Changing a nanobody against an archaeal acyl carrier protein

The target is the acyl carrier protein of a Micrarchaeota archaeon: MDKKEVEKKVKGVVADVFDVSVKKLTPETDFVDDLHAKSMEIVELLAALEMEFGFRIPQRGVRDNRTVGQAVEYMYKRAKKLKK

The starting nanobody, numbered sequentially along its chain: QVQLQESGGGLVQAGGSLRLSCAASGRIFEIRGVGWYRQAPGKERELVATIFSHGYTNYADSVRGRFTIARDNAKNTVYLQMNSLNPEDTAVYYCNALIKLSPNSRLDHYWGQGTQVTVSS

Computed backbone of the complex, before any changes:
């Protein structure tokens, strides 16, 4: 799975969870400041990403990545590490 | 108690089509996402298609352009239309749903029992 595919998956899931247009998401989009994420939305985002990527994600990994771009990078690195 | 039931599997010739259904029953507040997975003998379960509550869908590369996922919210049912089937699509197909049982409950995963799809050459 290349980084462009990871970015598409992350942005699609984020847009759906927060009910916003995918076109409004940039690498600098902040989950808290721009999307107004609270604890519930973060938990839902985690579950949706786990479904879309097919592997588990520790909550710490989502909390430490405040922007869409950081989330894409995190998911890309994790997907590469888990592929055999 | 929430139950997911897959149906629509069976035996089909290569090039044929099947439509799988995943029906959710029980006390459900909201279904936030549904994924179809498949597992062939001796292989790991793989994600085939996903659909989320606001309409985002995605497909595995191996099925893109041949399979279509869609949902009917009135029936709490998700469909997987499978066209141009080939023998490599032979597997048990499972649905997994992210379900909220009440407005304030946690979001949990629920799995169906699976339905066999067999594609002969």
């Amino acid at each position: 799975m290349d980084k462009k595919e990871v970015e598409k998956k992350v942005k699609g899931v984020v847009a759906d969870v927060f009910d916003v247009s995918v076109k409004k998401l940039t690498p600098e989009t902040d989950f808290v400041d721009d999307l107004h994420a609270k604890s519930m939305e973060i938990v839902e985002l985690l579950a949706a990403l786990e479904m879309e990527f097919g592997f588990r994600i520790p909550q710490r990994g989502v909390r430490d990545n405040r922007t869409v771009g950081q989330a894409v990078e995190y998911m890309y690195k994790r997907a590469k590490k888990l592929k055999k | 108690q929430v139950q997911l039931q897959e149906s629509g599997g069976g035996l089909v010739q290569a090039g044929g089509s099947l439509r799988l259904s995943c029906a959710a029953s029980g006390r459900i507040f909201e279904i936030r996402g549904v994924g179809w997975y498949r597992q062939a003998p001796g292989k790991e379960r793989e994600l085939v298609a996903t659909i989320f509550s606001h309409g985002y869908t995605n497909y595995a590369d191996s099925v893109r352009g041949r399979f279509t996922i869609a949902r009917d919210n009135a029936k709490n049912t998700v469909y997987l239309q499978m066209n141009s089937l080939n023998p490599e699509d032979t597997a048990v197909y499972y649905c997994n749903a992210l379900i909220k049982l009440s407005p304030n409950s946690r979001l949990d995963h629920y799995w169906g029992q699976g339905t066999q799809v067999t594609v002969s050459s």

All structures and binding effects here are model predictions, and experiments might show otherwise.

1. Problem: In the binder's CDR2, F52 rests on target V13, D16, A48 and M51, while Y56 lies against target G12, V13, D16 and E52, hydrogen bonding to the last two. What do F52->V and Y56->E do? Solution: Predicted affinity falls sharply, and the variant cannot be placed reliably. Losing both rings and adding a carboxylate near target acids probably hurts. The starting design remains the incumbent.

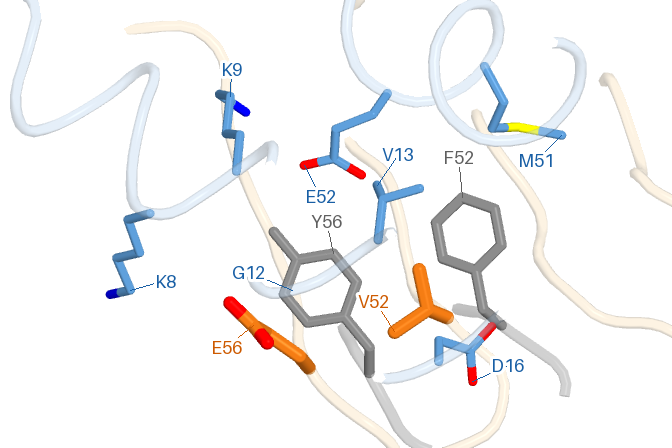
F52->V and Y56->E near target V13, D16 and E52, with old side chains gray, new ones orange and target residues blue. In every panel, a dashed line is a polar contact in that particular model; only those that persist from model to model count as bonds in the text.

2. Problem: Binder N58 in CDR2 touches and hydrogen bonds to target E52. How does N58->G fare? Solution: Predicted affinity is higher, and this becomes the incumbent. Glycine hardly reaches the target. Binder R64 gains a salt bridge to target E5, while binder Y37 loses its hydrogen bond to the target M51 backbone. Removing the side chain may let the binder settle differently.

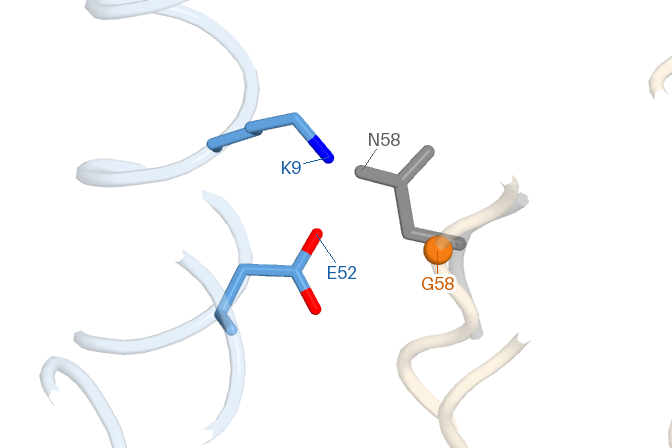
N58->G beside target K9 and E52.

3. Problem: In CDR3, binder L107 leans on target E44, and H109 has no lasting contact. What follows from L107->Y with H109->F? Solution: The pair is expected to enhance affinity and is kept. Y107 stays against target E44, F109 reaches target A47 and M51, and binder Y37 regains its bond. Binder L98 loses target M51, and binder K100 its salt bridge to target E44. Covering nonpolar surface plausibly helps, though neither change is tested alone.

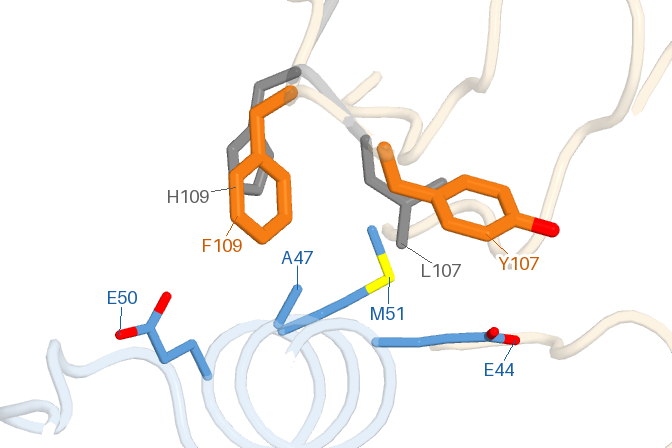
L107->Y and H109->F with target E44, A47 and M51.

4. Problem: Binder F52 now also touches target E52, G55 bonds through its backbone to target D16, and F109 covers target A47 and M51. How do F52->Y, G55->D and F109->Y compare? Solution: The variant is far inferior by the score and is dropped. Y52 adds hydrogen bonds to target A48 and E52, and Y109 to target A47 and E50, but binder Y56 loses target E52. D55 keeps the backbone bond, yet its charge near target D16 may outweigh the gains.

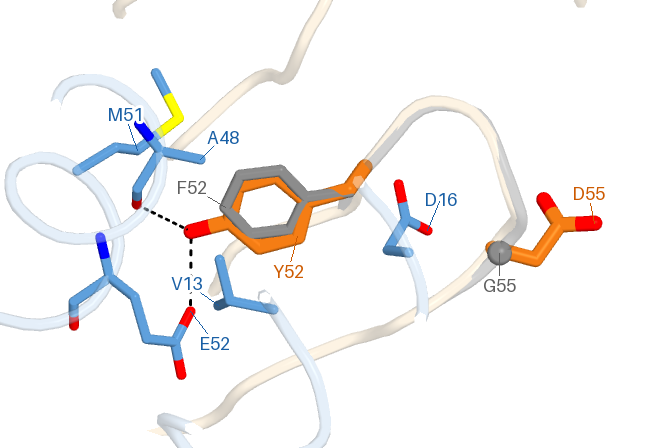
F52->Y and G55->D with target D16, A48 and E52.

5. Problem: Binder S53 in CDR2 makes a backbone hydrogen bond to target D16, and Y56 spans target G12, V13, D16 and E52. What about S53->R with Y56->I? Solution: Predicted affinity is much lower, with no dependable pose, so the incumbent stays. Isoleucine lacks tyrosine's flat face and hydroxyl, a possible cause, but the arginine's share is unknown.

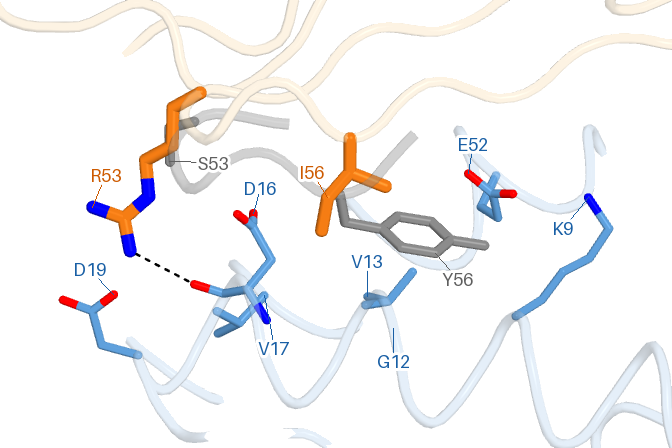
S53->R and Y56->I near target V13, D16 and E52.

6. Problem: Binder T50 in CDR2 presses on target M51 and hydrogen bonds to target E52. What does T50->N do? Solution: This change alone is expected to reduce affinity greatly and is rejected. The binding arrangement becomes uncertain. Threonine's methyl and hydroxyl seem to suit these two neighbors better than a longer amide does.

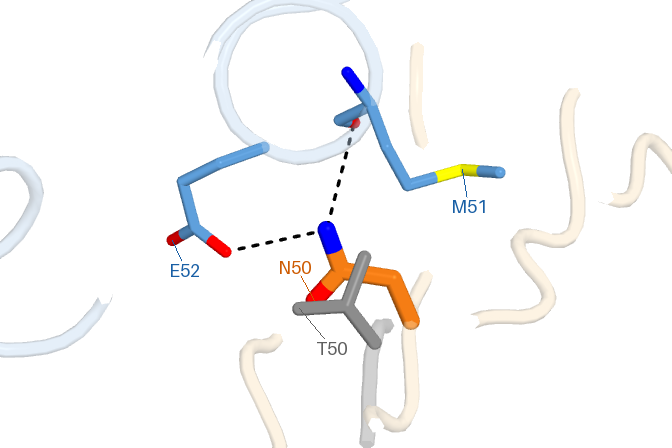
T50->N beside target M51 and E52.

7. Problem: Binder F109 covers target A47 and M51. How does F109->E compare? Solution: Predicted affinity falls steeply, no trustworthy complex emerges, and phenylalanine stays. Glutamate would bring charge to a nonpolar patch, close to the like charge of target E50.

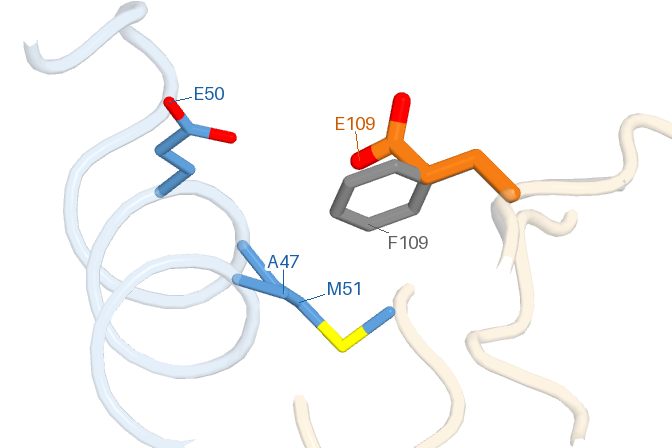
F109->E overlaid on the earlier pose, with target A47, E50 and M51.

8. Problem: Binder G33 in CDR1 grazes target M51, and Y56 holds target G12, V13, D16 and E52. What comes of G33->L and Y56->K? Solution: By the score the variant is far inferior, and it is discarded with its pose unresolved. Lysine might suit the acids, but it cannot replace a ring's packing, and leucine may crowd the interface.

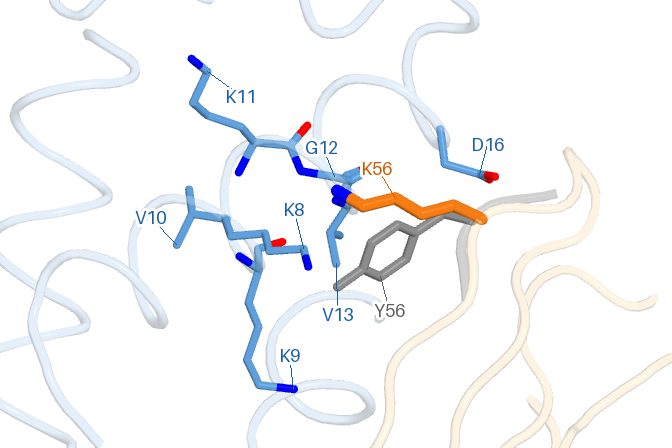
Y56->K overlaid on the earlier pose, near target K9, V13 and D16.

9. Problem: Binder F52 contacts target V13, D16, A48, M51 and E52, while N96 in CDR3 only brushes target M51. What do F52->L and N96->S bring? Solution: Predicted affinity is far lower, and neither is kept. L52 retains only target V13 and D16, and S96 remains marginal. Binder F109 trades target A47 for E50, and binder R32 loses its salt bridge to target E44. Leucine probably underfills the space between the target's helices.

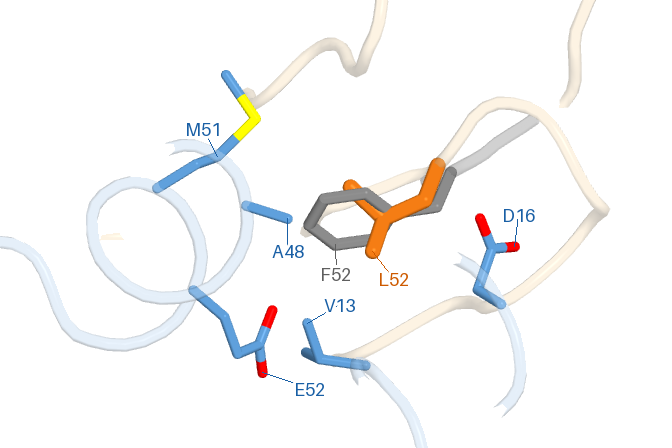
F52->L with target V13, D16, A48 and M51.

10. Problem: Binder H54 in CDR2 hydrogen bonds to target D16 and lies against it and target D19. What is the effect of H54->Y? Solution: A large reduction in affinity is expected, and the incumbent stands. No reliable pose shows why, but a bulkier neutral ring may fit this acidic spot poorly.

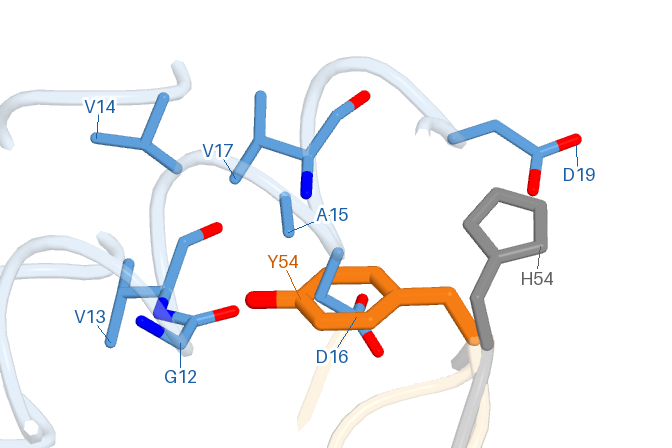
H54->Y overlaid on the earlier pose, near target D16 and D19.

11. Problem: Binder S53 bonds to target D16 through its backbone. What happens with S53->D? Solution: Predicted affinity falls a long way, the docking is uncertain, and the change is dropped. Repulsion between the new aspartate and target D16 is a likely cause.

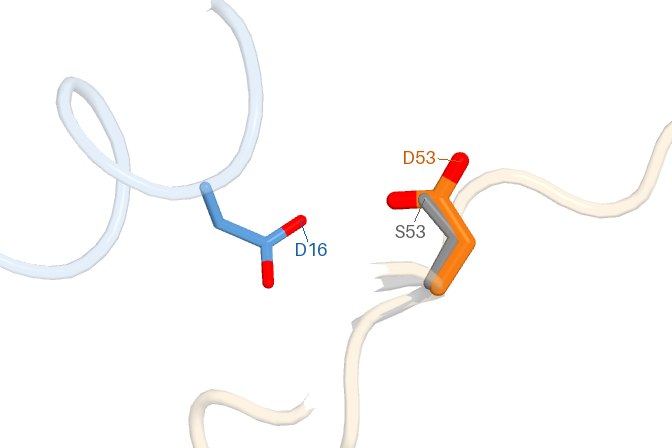
S53->D overlaid on the earlier pose, beside target D16.

12. Problem: Binder G35 in CDR1 skims target M51, T50 meets target M51 and E52, and Y56 lies across target G12, V13, D16 and E52. How do G35->N, T50->I and Y56->W fare? Solution: They are much inferior by the score and are set aside without a credible pose. Both hydroxyls that bond to target E52 disappear and bulk is added, either of which could matter.

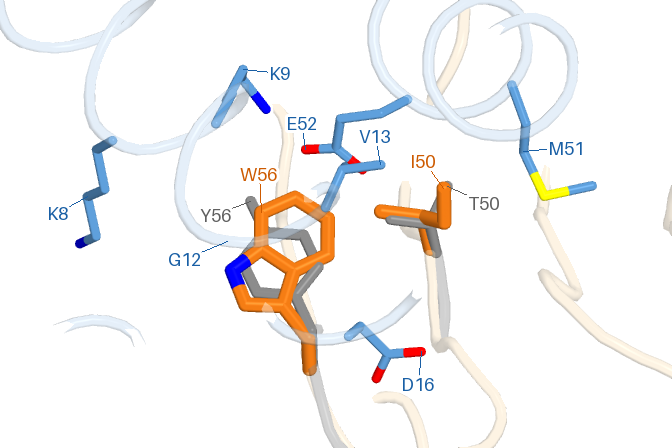
T50->I and Y56->W overlaid on the earlier pose, with target V13, M51 and E52.

13. Problem: Binder G33 and Y59 make slight contact with target M51 and K9 respectively, and H54 engages target D16 and D19. What do G33->D, H54->K and Y59->S do? Solution: Predicted affinity is much lower, so the incumbent remains. The model cannot settle on a complex. Another acid facing an acidic surface may be responsible, and the lysine cannot be judged separately.

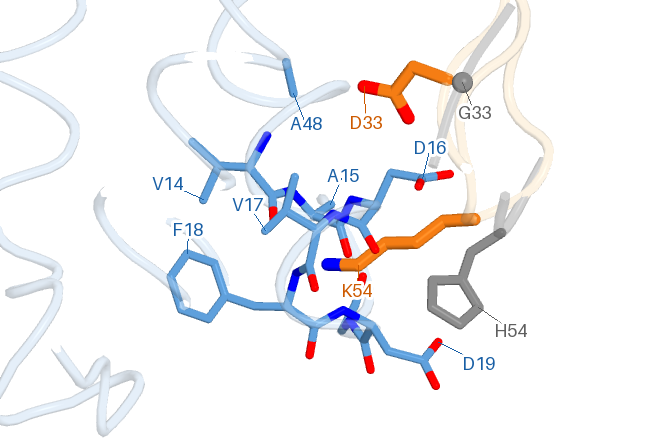
G33->D and H54->K overlaid on the earlier pose, near target D16, D19 and A48.

14. Problem: Binder S53 and H54 both bond to target D16, H54 also touches target D19, and N96 grazes target M51. What about S53->K, H54->R and N96->V? Solution: Predicted affinity rises, and all three enter the incumbent. R54 keeps histidine's contacts and adds a salt bridge to target D19, while K53 and V96 scarcely meet the target. Binder R32 now rests on target D16, and binder Y37 on target G54. Complementary charge is a plausible reason, though no change is isolated.

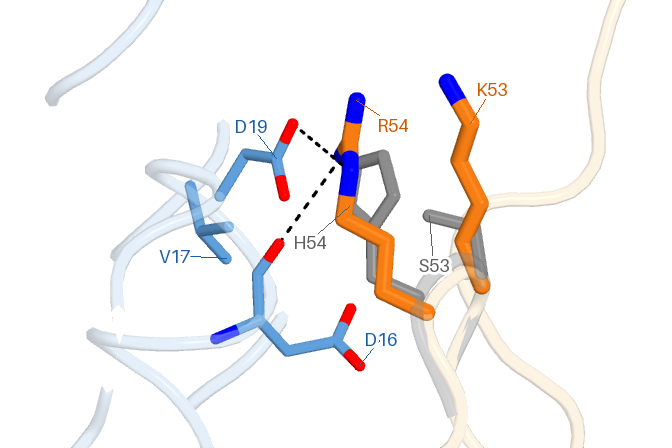
S53->K and H54->R with target D16, V17 and D19.

15. Problem: Binder F52 sits among target V13, D16, A48, M51 and E52. What does F52->Y do alone? Solution: Predicted affinity is about the same, so phenylalanine stays. Tyrosine keeps the packing and hydrogen bonds to target A48 and E52, but binder Y56 again loses target E52, perhaps cancelling the gain. This suggests that variant 4 suffered from its other changes, although its background differs.

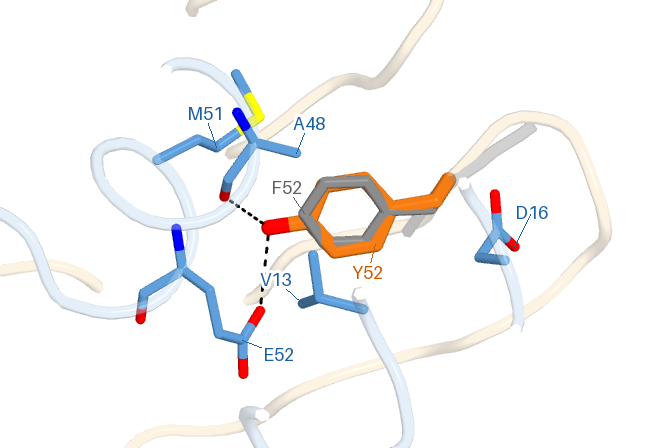
F52->Y with target A48, M51 and E52.

16. Problem: Binder F52 and Y56 share target V13, D16 and E52, and the G55 backbone bonds to target D16. How do F52->V, G55->A and Y56->F compare? Solution: They are expected to reduce affinity severely and are not kept. No convincing pose is found. A lost ring, a lost hydroxyl and a stiffer turn could each contribute.

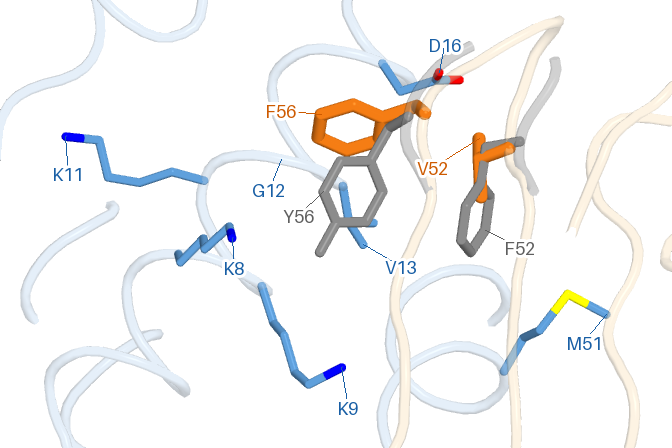
F52->V and Y56->F overlaid on the earlier pose, with target V13, D16 and M51.

17. Problem: Binder Y107 leans on target E44. What follows from Y107->R? Solution: The variant is roughly level by the score, and tyrosine stays. Arginine lies along target V43, L46, A47 and E50, forms a salt bridge with E50, and hydrogen bonds to target R56 and I57. Other CDR3 residues gain packing, but binder R32 loses target D16 and V17, so the shift seems to trade one set of contacts for another.

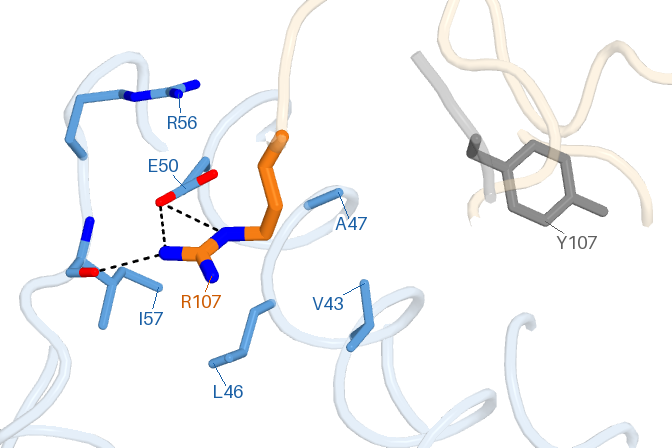
Y107->R with target V43, E50 and I57, the old binder overlaid on the new pose.

The best design overall is variant 14: QVQLQESGGGLVQAGGSLRLSCAASGRIFEIRGVGWYRQAPGKERELVATIFKRGYTGYADSVRGRFTIARDNAKNTVYLQMNSLNPEDTAVYYCVALIKLSPNSRYDFYWGQGTQVTVSS

It carries S53->K, H54->R, N58->G, N96->V, L107->Y and H109->F. Its predicted affinity is far higher than the starting design's, and its interface is modelled with confidence.

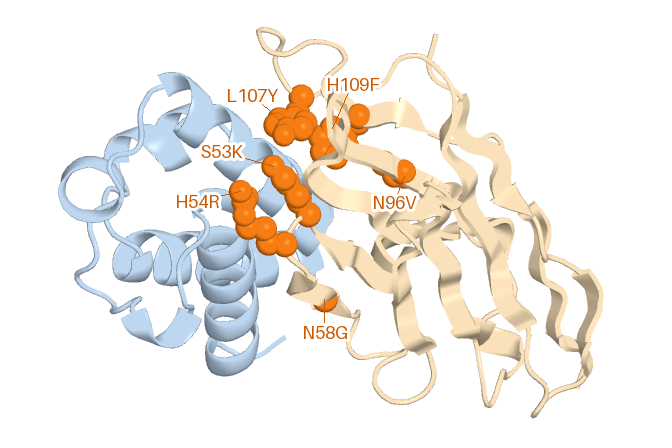
The final complex, with the target pale blue, the binder pale orange and side chains that differ from the start as orange spheres.

The predictions favor a binder that covers the nonpolar surface at target V13, A47, A48 and M51 and meets the surrounding acids with hydrogen bond donors and positive charge. CDR2 carries much of this interface. It does best with threonine at 50, phenylalanine or tyrosine at 52, glycine at 55 and 58, and tyrosine at 56. Every variant replacing binder Y56 fares much worse, though always alongside other changes.

Binder R32 and R54 pair with target D16, E44 and D19, and phenylalanine at binder 109 suits target M51. Binder 107 accepts tyrosine or arginine.

The predictions argue against acids at binder 53 and 109, asparagine at 50 and tyrosine at 54. Less directly, they disfavor acids at 33, 55 and 56 and smaller aliphatic side chains at 52. Extra hydrogen bonds offer little predicted benefit when they displace existing contacts.